Redesigning a nanobody against a DUF4442 domain-containing protein

The target is a DUF4442 domain-containing protein, and the sequence used here may be just one domain of it. The binding site combines a largely nonpolar helical surface with more polar strands and loops beside it. All structures and binding effects described here come from computation, and none has been measured in a laboratory.

Target sequence: MSGPVNKLGKLVAKINSSSAPAFLREGALSTAFNAQVKMAGVAGIHVETLTEQKSVVSLKNSFRVQNHIGGVHACGMALLAESASGMVFGMNVRDSHLPLLKSMSMSYVKRAKGDLKAVATLTDAQRDEIAKSDKGEVLVNVVVTDSAGDSPVECEMRWVWVPKRK

Starting nanobody sequence: QVQLVESGGGLVQAGGSLRLSCAASGITISLYVRGWYRQAPGKERELVAGIRADGNRKYYADSVKGRFTISRDNAKNTVYLQMNSLKPEDTAVYYCAAVRFDTGLTIYWGQGTQVTVSS

Structure prediction before any mutation:
């Protein structure tokens, strides 16, 4: 695979290539994202993995993100899924283009227990389309799991890329 | 300029305690992950504890879990390592670390403080 396609990818590649322990690398990835996306920073979004193909992102069930019964708020779960999908998508969008969330749907199918993790992926076909087409849209695959190993939400995260205006 | 200054090291008997401090200057506290490494003679430097900028996530090496506690005081731009129930194998030079994200992953080091645990 050729080198990074954007400024985000260059930064992430430097972090991923470091021999530093995982805690420090994950801390650096999380800080880089949360400095850009302030809402994610307020919620405490944590990045375990970020590559052009995959993101693994978590959200601790901390006081600041809790609903009235002590679980992660429904909007916190939406933020988690959106963040995971946007991260992996954003790794593939050229700097000449703007990534935008077109639509998001969430179905809350089970009461979430504890902390949450989201895994978002892009196929090679999707990545190729993003790199070649001047605009388009993609449904980013996202799976959210809770601390009990269950999937408390089903979601669809649809992202578009468009050329930046001059 | 990033500068990290460790203090609090010394000689202590096994079972004793020490508290290390790392004062930082030249960093924006919200942009850095902080940690403590240690290096025993002839060994590679190892991460023993880490703390995120927001304090929300912490790390401990298995060899120190339950005995060491990392904490931070944002007003003083200082992190601490409380080391309890010290063992001779904890003998090492302890280094404070700060990790910067905007140039990749750059680790800034203090000069180190010696901790010696006698049996």
């Amino acid at each position: 695979m050729s080198g990074p396609v954007n400024k985000l990818g260059k930064l992430v590649a430097k972090i991923n290539s470091s021999s530093a322990p995982a805690f420090l690398r994950e801390g650096a990835l999380s800080t880089a994202f949360n400095a850009q996306v302030k809402m994610a920073g307020v919620a405490g979004i944590h990045v375990e993995t970020l590559t052009e193909q995959k993101s693994v992102v978590s959200l601790k069930n901390s006081f600041r993100v809790q609903n009235h019964i002590g679980g992660v708020h429904a909007c916190g779960m939406a933020l988690l899924a959106e963040s995971a999908s946007g991260m992996v998508f954003g790794m593939n969008v050229r700097d000449s283009h703007l990534p935008l969330l077109k639509s998001m749907s969430m179905s809350y199918v089970k009461r979430a227990k504890g902390d949450l993790k989201a895994v978002a992926t892009l196929t090679d076909a999707q990545r190729d389309e993003i790199a070649k087409s001047d605009k388009g849209e993609v449904l980013v695959n996202v799976v959210v799991t809770d601390s009990a190993g269950d999937s408390p939400v089903e979601c669809e995260m649809r992202w578009v890329w468009v050329p930046k205006r001059k | 300029q990033v500068q990290l200054v460790e203090s609090g090291g010394g000689l202590v008997q096994a079972g004793g305690s020490l508290r290390l401090s790392c004062a930082a200057s030249g960093i924006t506290i919200s942009l850095y992950v902080r940690g403590w490494y240690r290096q025993a003679p002839g060994k590679e430097r190892e991460l023993v504890a880490g703390i995120r900028a927001d304090g929300n996530r912490k790390y401990y090496a298995d060899s120190v879990k339950g005995r060491f506690t990392i904490s931070r005081d944002n007003a003083k731009n200082t992190v601490y390592l409380q080391m309890n129930s010290l063992k001779p194998e904890d003998t090492a030079v302890y280094y404070c670390a700060a990790v910067r994200f905007d140039t990749g992953l750059t680790i800034y080091w203090g000069q180190g403080t010696q901790v010696t645990v006698s049996s």

Residues are numbered sequentially along each chain, without an antibody numbering scheme. At the start, the binder's CDR3 lies against the target's helices, its framework covers target Pro21 and Leu24, and its CDR2 reaches from target Phe23 to the strand residues His46 and Ser58.

1. The Thr103→Arg mutant is predicted to engage the target about as strongly as the starting design. In CDR3, Thr103 only grazes target Lys14, and arginine adds no more than a brush with target Leu11. Binder Arg57 picks up a contact with target Lys60, but position 103 seems too peripheral to matter much. The starting design is kept.

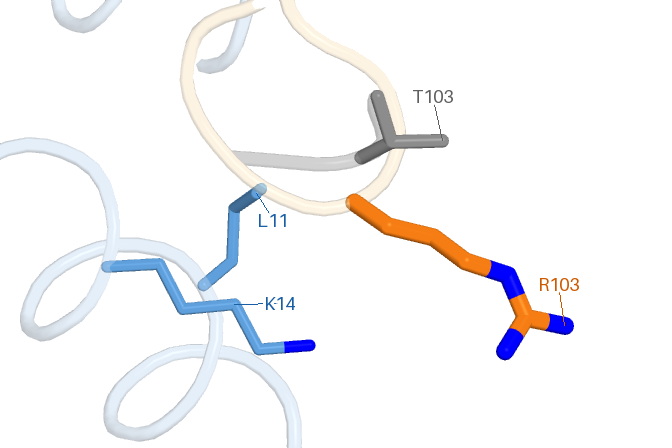
Thr103→Arg near target Leu11 and Lys14, with the old side chain in gray, the new one in orange and target residues in blue. The close-ups each come from a single predicted structure, whose polar contacts are dashed; the text goes by what most predictions agree on, which may be fewer bonds.

2. Arg52→Gln + Asp54→Ser + Gly55→Asn probably gives tighter binding, according to the prediction. All three lie in CDR2. Gln52 keeps arginine's packing on target Phe23 and Gly27 and its hydrogen bond to target His46, and adds a bond to the Phe23 backbone. Asp54 barely reached target Arg64, whereas Ser54 rests on target Thr31 and Asn34 and hydrogen-bonds to Thr31. Asn55 meets target Gly44 and bonds to His46, where glycine had no steady contact. Although binder Asn56 loses a backbone bond to target Lys60, neutral polar groups appear to suit this area. The credit belongs to the set, which becomes the best design so far.

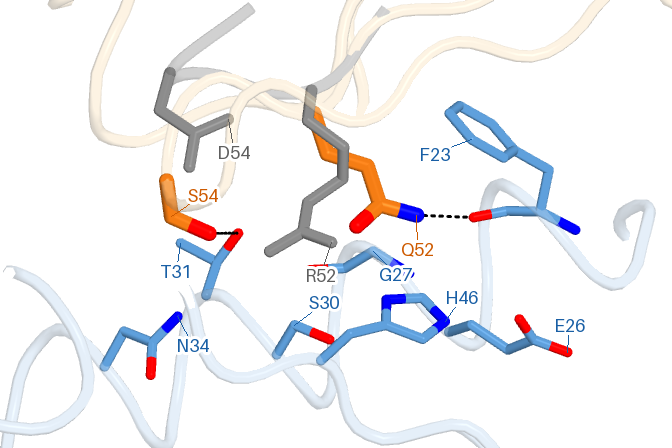
Arg52→Gln and Asp54→Ser, shown with target Phe23, Gly27, Thr31, Asn34 and His46.

3. Ile107→Glu is predicted to render the binder far less potent at binding. Ile107, in CDR3, lightly touches target Ala20 and Leu24, and the mutant cannot be placed on the target with confidence. A carboxylate may be costly beside these nonpolar residues, which offer nothing to replace its water. Isoleucine stays.

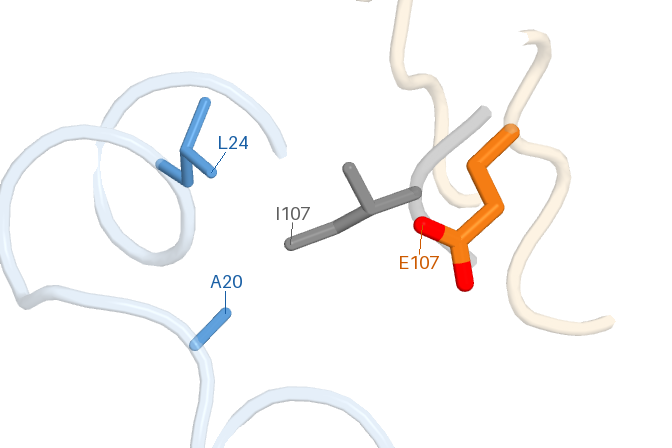
Ile107→Glu beside target Ala20 and Leu24.

4. If Val33→Ala is introduced, binding is expected to weaken greatly. Val33, in CDR1, sits against target Gly27, while alanine only skims target Leu24. Binder Leu105 also loses its contact with target Ala20. Glycine has no side chain, so valine probably fills space over the helix that alanine leaves empty. The replacement is dropped.

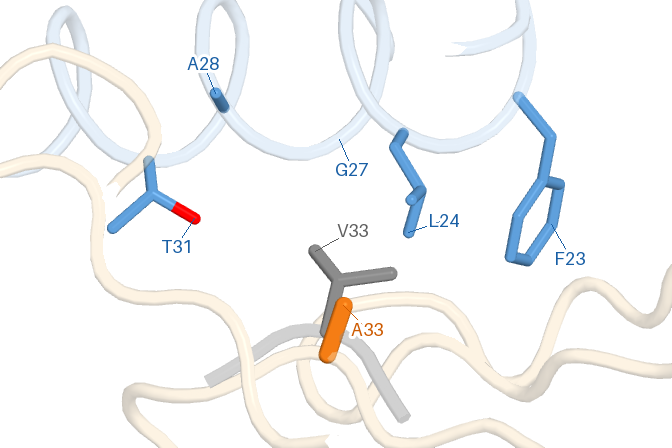
Val33→Ala, shown with target Phe23, Leu24, Gly27, Ala28 and Thr31.

5. As a result of Lys58→Ile + Leu105→Phe + Ile107→Glu, much predicted affinity is lost. Beforehand, CDR2 Lys58 grazes target Phe23, and CDR3 Leu105 nestles against target Ser18, Ala20 and Arg25. No reliable binding arrangement emerges for the mutant. Glu107 was very damaging alone and could account for this, so the other two replacements cannot be judged. None is kept.

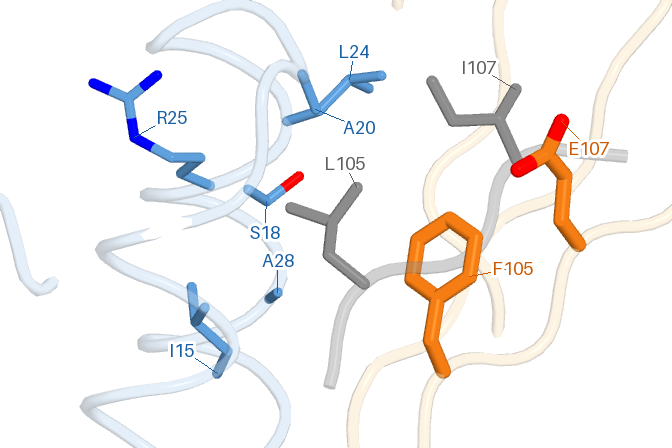
Leu105→Phe and Ile107→Glu, shown with target Ile15, Ser18, Ala20, Leu24, Arg25 and Ala28.

6. Think of Gly50→Thr + Leu105→Ile + Ile107→Ala as a large downgrade to predicted binding. Again the model finds no trustworthy complex. Threonine adds bulk where CDR2 Gly50 just meets target Phe23, isoleucine moves the branch point of residue 105, and alanine shortens the side chain near target Ala20 and Leu24. Any of these could spoil the fit, and all are discarded.

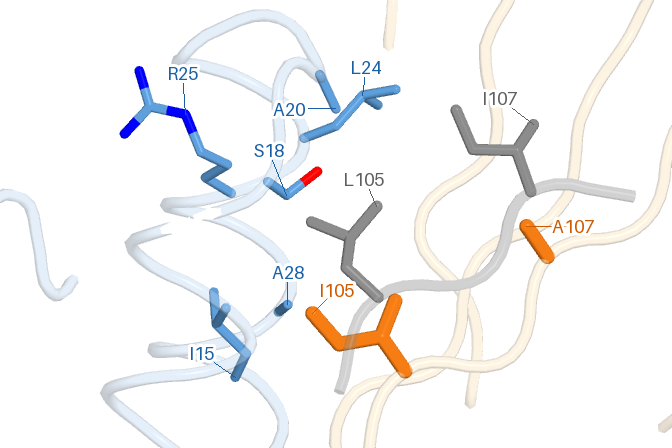
Leu105→Ile and Ile107→Ala, laid onto the earlier design's pose, with target Ile15, Ser18, Ala20, Leu24, Arg25 and Ala28.

7. The Tyr59→Leu mutant is predicted to engage the target far less strongly than the best design so far. Tyr59, in CDR2, lies against target Phe23, and with leucine the binder's position becomes uncertain. Leucine is hydrophobic but lacks a broad, flat ring, which suggests that shape matters here. Tyrosine is retained.

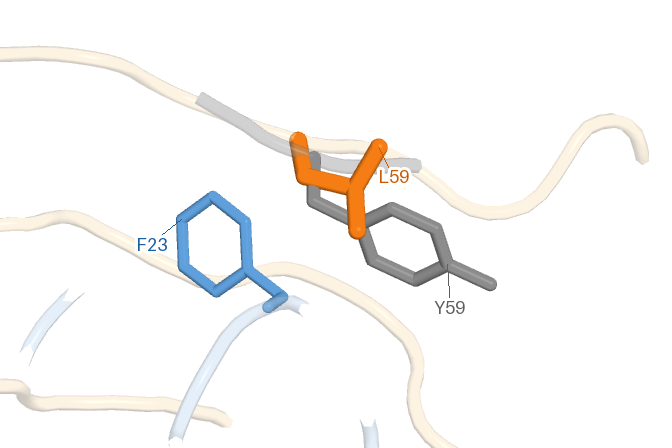
Tyr59→Leu next to target Phe23.

8. Tyr59→Arg is probably much looser in binding, by the same computed comparison. Arginine still lies on target Phe23 and even forms a salt bridge with target Glu26. Elsewhere, binder Tyr32, Val33 and Ile107 gain contacts, but binder Leu47 leaves target Pro21 and binder Leu105 leaves target Ala20 and Arg25. Taken with the leucine result, this suggests that the aromatic ring helps seat the binder in a way a new charge pair cannot. Tyr59 stays.

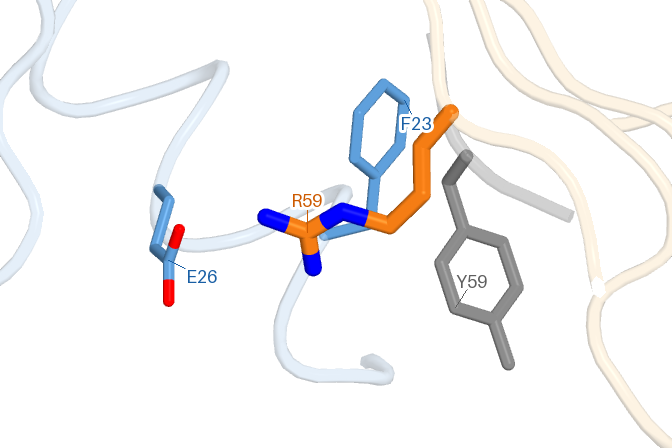
Tyr59→Arg with target Phe23 and Glu26.

9. Tyr32→Gly renders the binder more potent in the prediction. Neither residue at this CDR1 position touches the target steadily, but neighbouring Val33 now packs against target Leu24. Removing the ring or freeing the backbone may let the loop settle closer, though the contacts do not establish the cause. This mutant becomes the best design so far.

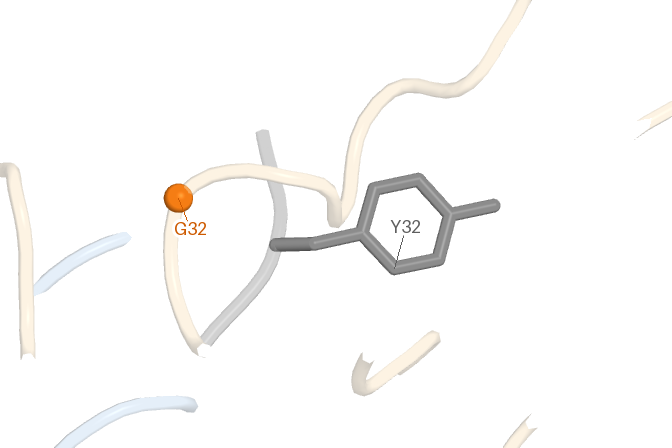
Tyr32→Gly, with no target residue close enough to be drawn.

10. If Asn55→Tyr + Arg57→Ala + Asp102→Phe is introduced, binding is expected to weaken sharply. Tyr55 covers target Gly44 and His46 but lacks asparagine's hydrogen bond to His46. Arg57 lay on His46 and bonded to target Ser58, while alanine merely grazes target Phe23. Binder Gln52 also loses its bond to the Phe23 backbone. In CDR3, residue 102 hardly reaches target Leu11 in either form. The dismantled CDR2 hydrogen bonds are the likeliest cause, and the set is rejected.

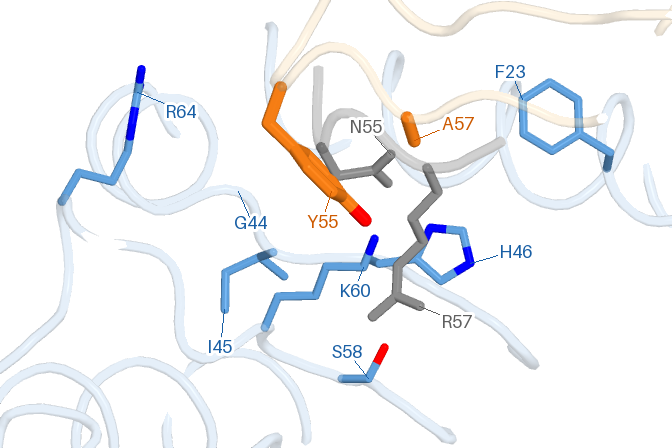
Asn55→Tyr and Arg57→Ala, shown with target Phe23, Gly44, His46, Ser58 and Lys60.

11. With Ile51→Leu + Gln52→Asp + Val99→Tyr, predicted affinity is lost. CDR2 residue 51 still only skims target Phe23, and CDR3 residue 99 still rests on target Leu24. The clearest change is at 52, where the shorter, charged aspartate gives up glutamine's packing and its bonds to target Phe23 and His46. Binder Arg57 switches its bond from target Ser58 to His46, binder Asn55 gains one to the target Ile45 backbone, and binder Leu105 leaves target Ala20. Asp52 is a plausible culprit but is not tested alone. Nothing is carried forward.

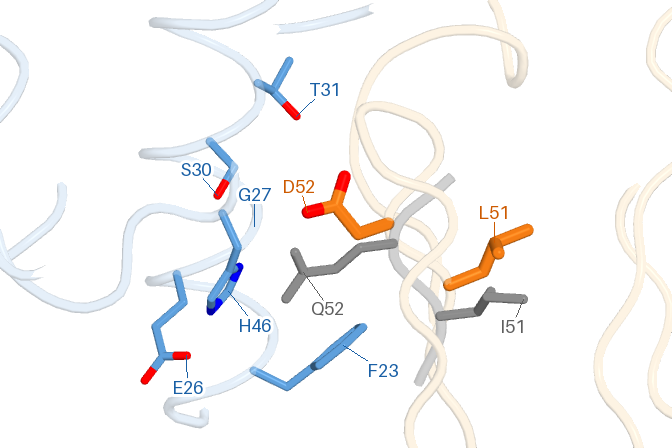
Gln52→Asp and Ile51→Leu, shown with target Phe23, Gly27, Ser30, Thr31 and His46.

12. Think of Val33→Ala, now made alongside Gly32, as a large predicted downgrade. Valine here contacts both target Leu24 and Gly27, whereas alanine barely reaches Leu24. Framework Leu47 of the binder loses Leu24 too. The repeated result supports the idea that this spot needs valine's bulk, and valine remains.

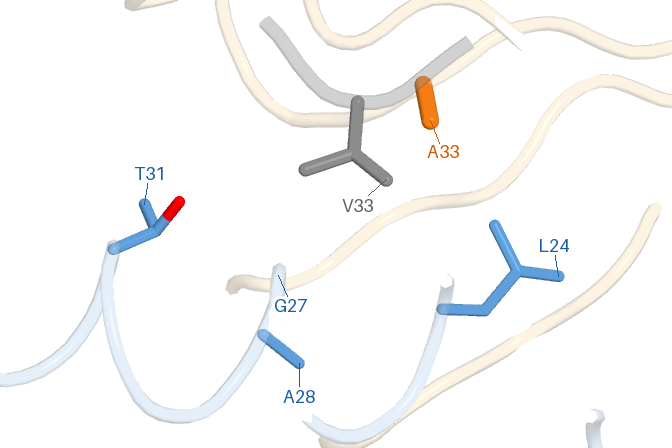
Val33→Ala with target Leu24, Gly27, Ala28 and Thr31.

13. The Phe101→Val mutant is predicted to engage the target more strongly than the best design so far. In CDR3, phenylalanine spans target Ala28, Thr31 and Ala32, while valine keeps Ala28 and meets target Leu11. Binder Leu105 trades target Ser18 for Ala28. The compact side chain may let the loop fit more snugly against the helices. This mutant is the new best design so far.

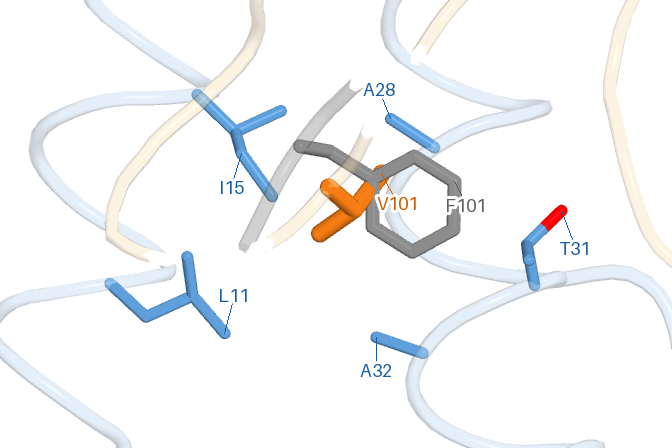
Phe101→Val among target Leu11, Ile15, Ala28, Thr31 and Ala32.

14. Val33→Ala + Leu105→Phe + Ile107→Glu is probably looser in binding, the model indicates. Ala33 contacts target Leu24 in place of Gly27. Phe105 keeps target Ile15 and Ala28 but exchanges Ala20 and Arg25 for Ser18. Glu107 only brushes target Ser18 and Ala20, and binder Val99 loses Leu24. The setback is milder than Ala33 or Glu107 caused alone in earlier designs, so their cost apparently depends on the surrounding residues. The set is not kept.

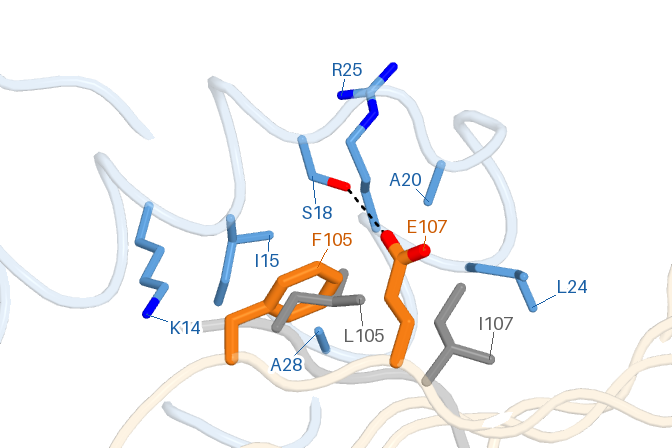
Leu105→Phe and Ile107→Glu, shown with target Ile15, Ser18, Ala20, Leu24, Arg25 and Ala28.

15. Lys58→Ile renders the binder neither more nor less potent in the prediction. Both side chains make only glancing contact with target Phe23, so charge seems unimportant here. This also makes Ile58 an unlikely cause of the loss in mutant 5. Lysine is kept.

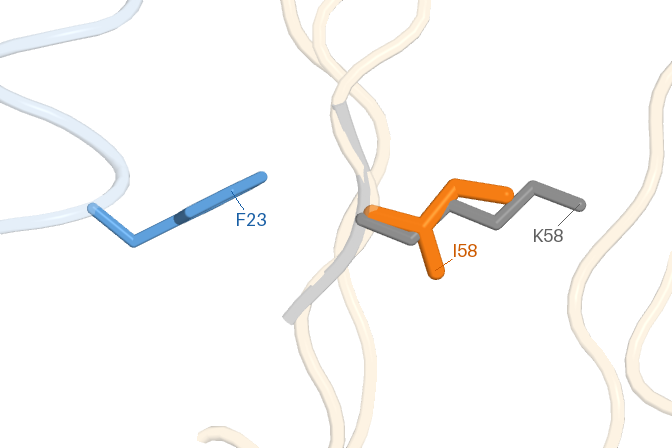
Lys58→Ile near target Phe23.

16. If Ser30→Gly is introduced into the binder's CDR1, binding is expected to stay about the same. Neither residue has a lasting contact with the target. Adjacent binder Leu31 loses a backbone hydrogen bond to target Thr31, with no evident cost. The best design so far is unchanged.

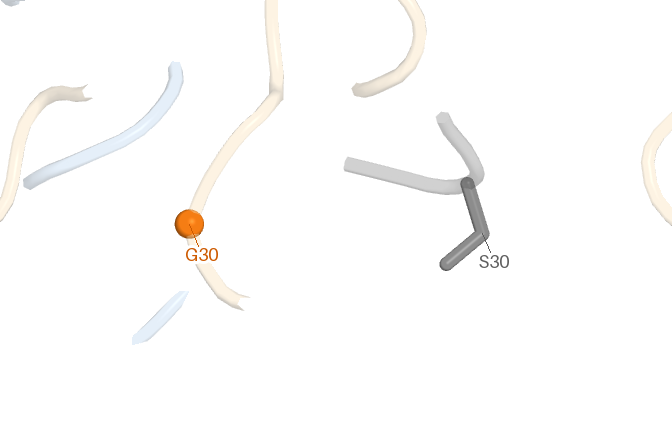
Ser30→Gly, with the old binder laid onto the new pose and no target residue close enough to be drawn.

17. As a result of Ser54→Gly, predicted affinity is neither gained nor lost. Serine by now packs against target Asn34 and hydrogen-bonds to it, while glycine only skims target Gly41 and Gly44. Binder Thr103 gains a backbone bond to target Lys14. Either this compensates or the serine bond contributes little. Ser54 is retained.

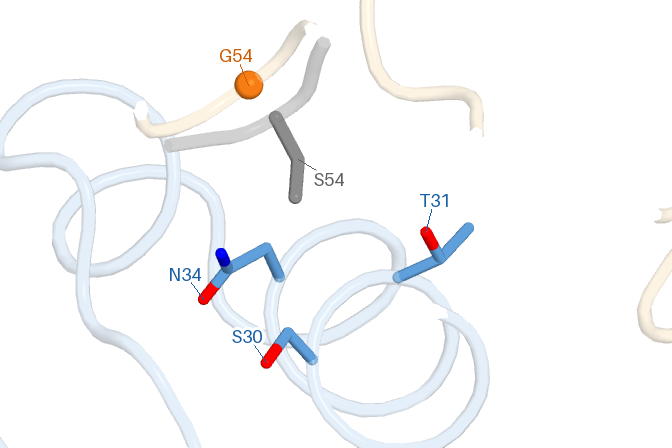
Ser54→Gly with target Ser30, Thr31 and Asn34.

The best design overall is mutant 13, which carries Tyr32→Gly + Arg52→Gln + Asp54→Ser + Gly55→Asn + Phe101→Val. It is predicted to bind far better than the starting nanobody, with a confidently modelled interface.

Final sequence: QVQLVESGGGLVQAGGSLRLSCAASGITISLGVRGWYRQAPGKERELVAGIQASNNRKYYADSVKGRFTISRDNAKNTVYLQMNSLKPEDTAVYYCAAVRVDTGLTIYWGQGTQVTVSS

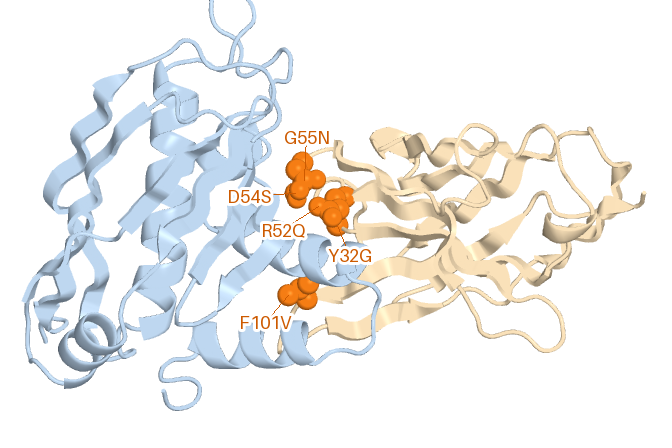
The whole final complex, with the target in pale blue, the binder in pale orange and side chains that differ from the start as orange spheres.

For this target, the predictions favor closely fitted nonpolar side chains over the helices. The clearest cases are binder Val33 against target Gly27, aromatic Tyr59 against target Phe23, and compact Val101 against target Leu11 and Ala28. Binder Tyr37, Leu47 and Val99 cover target Leu24, and binder Leu105 spans target Ile15, Ala20, Arg25 and Ala28. Around target His46 and Ser58, the predictions favor the hydrogen bonds of binder Gln52, Asn55 and Arg57, although these positions were only changed in groups. Glycine is preferred to tyrosine at binder position 32, and positions 30, 54, 58 and 103 tolerate the replacements tried singly. The changes to avoid in the binder are shrinking Val33, removing the ring of Tyr59, placing an acidic side chain at 107, and stripping the hydrogen-bonding groups that face target His46.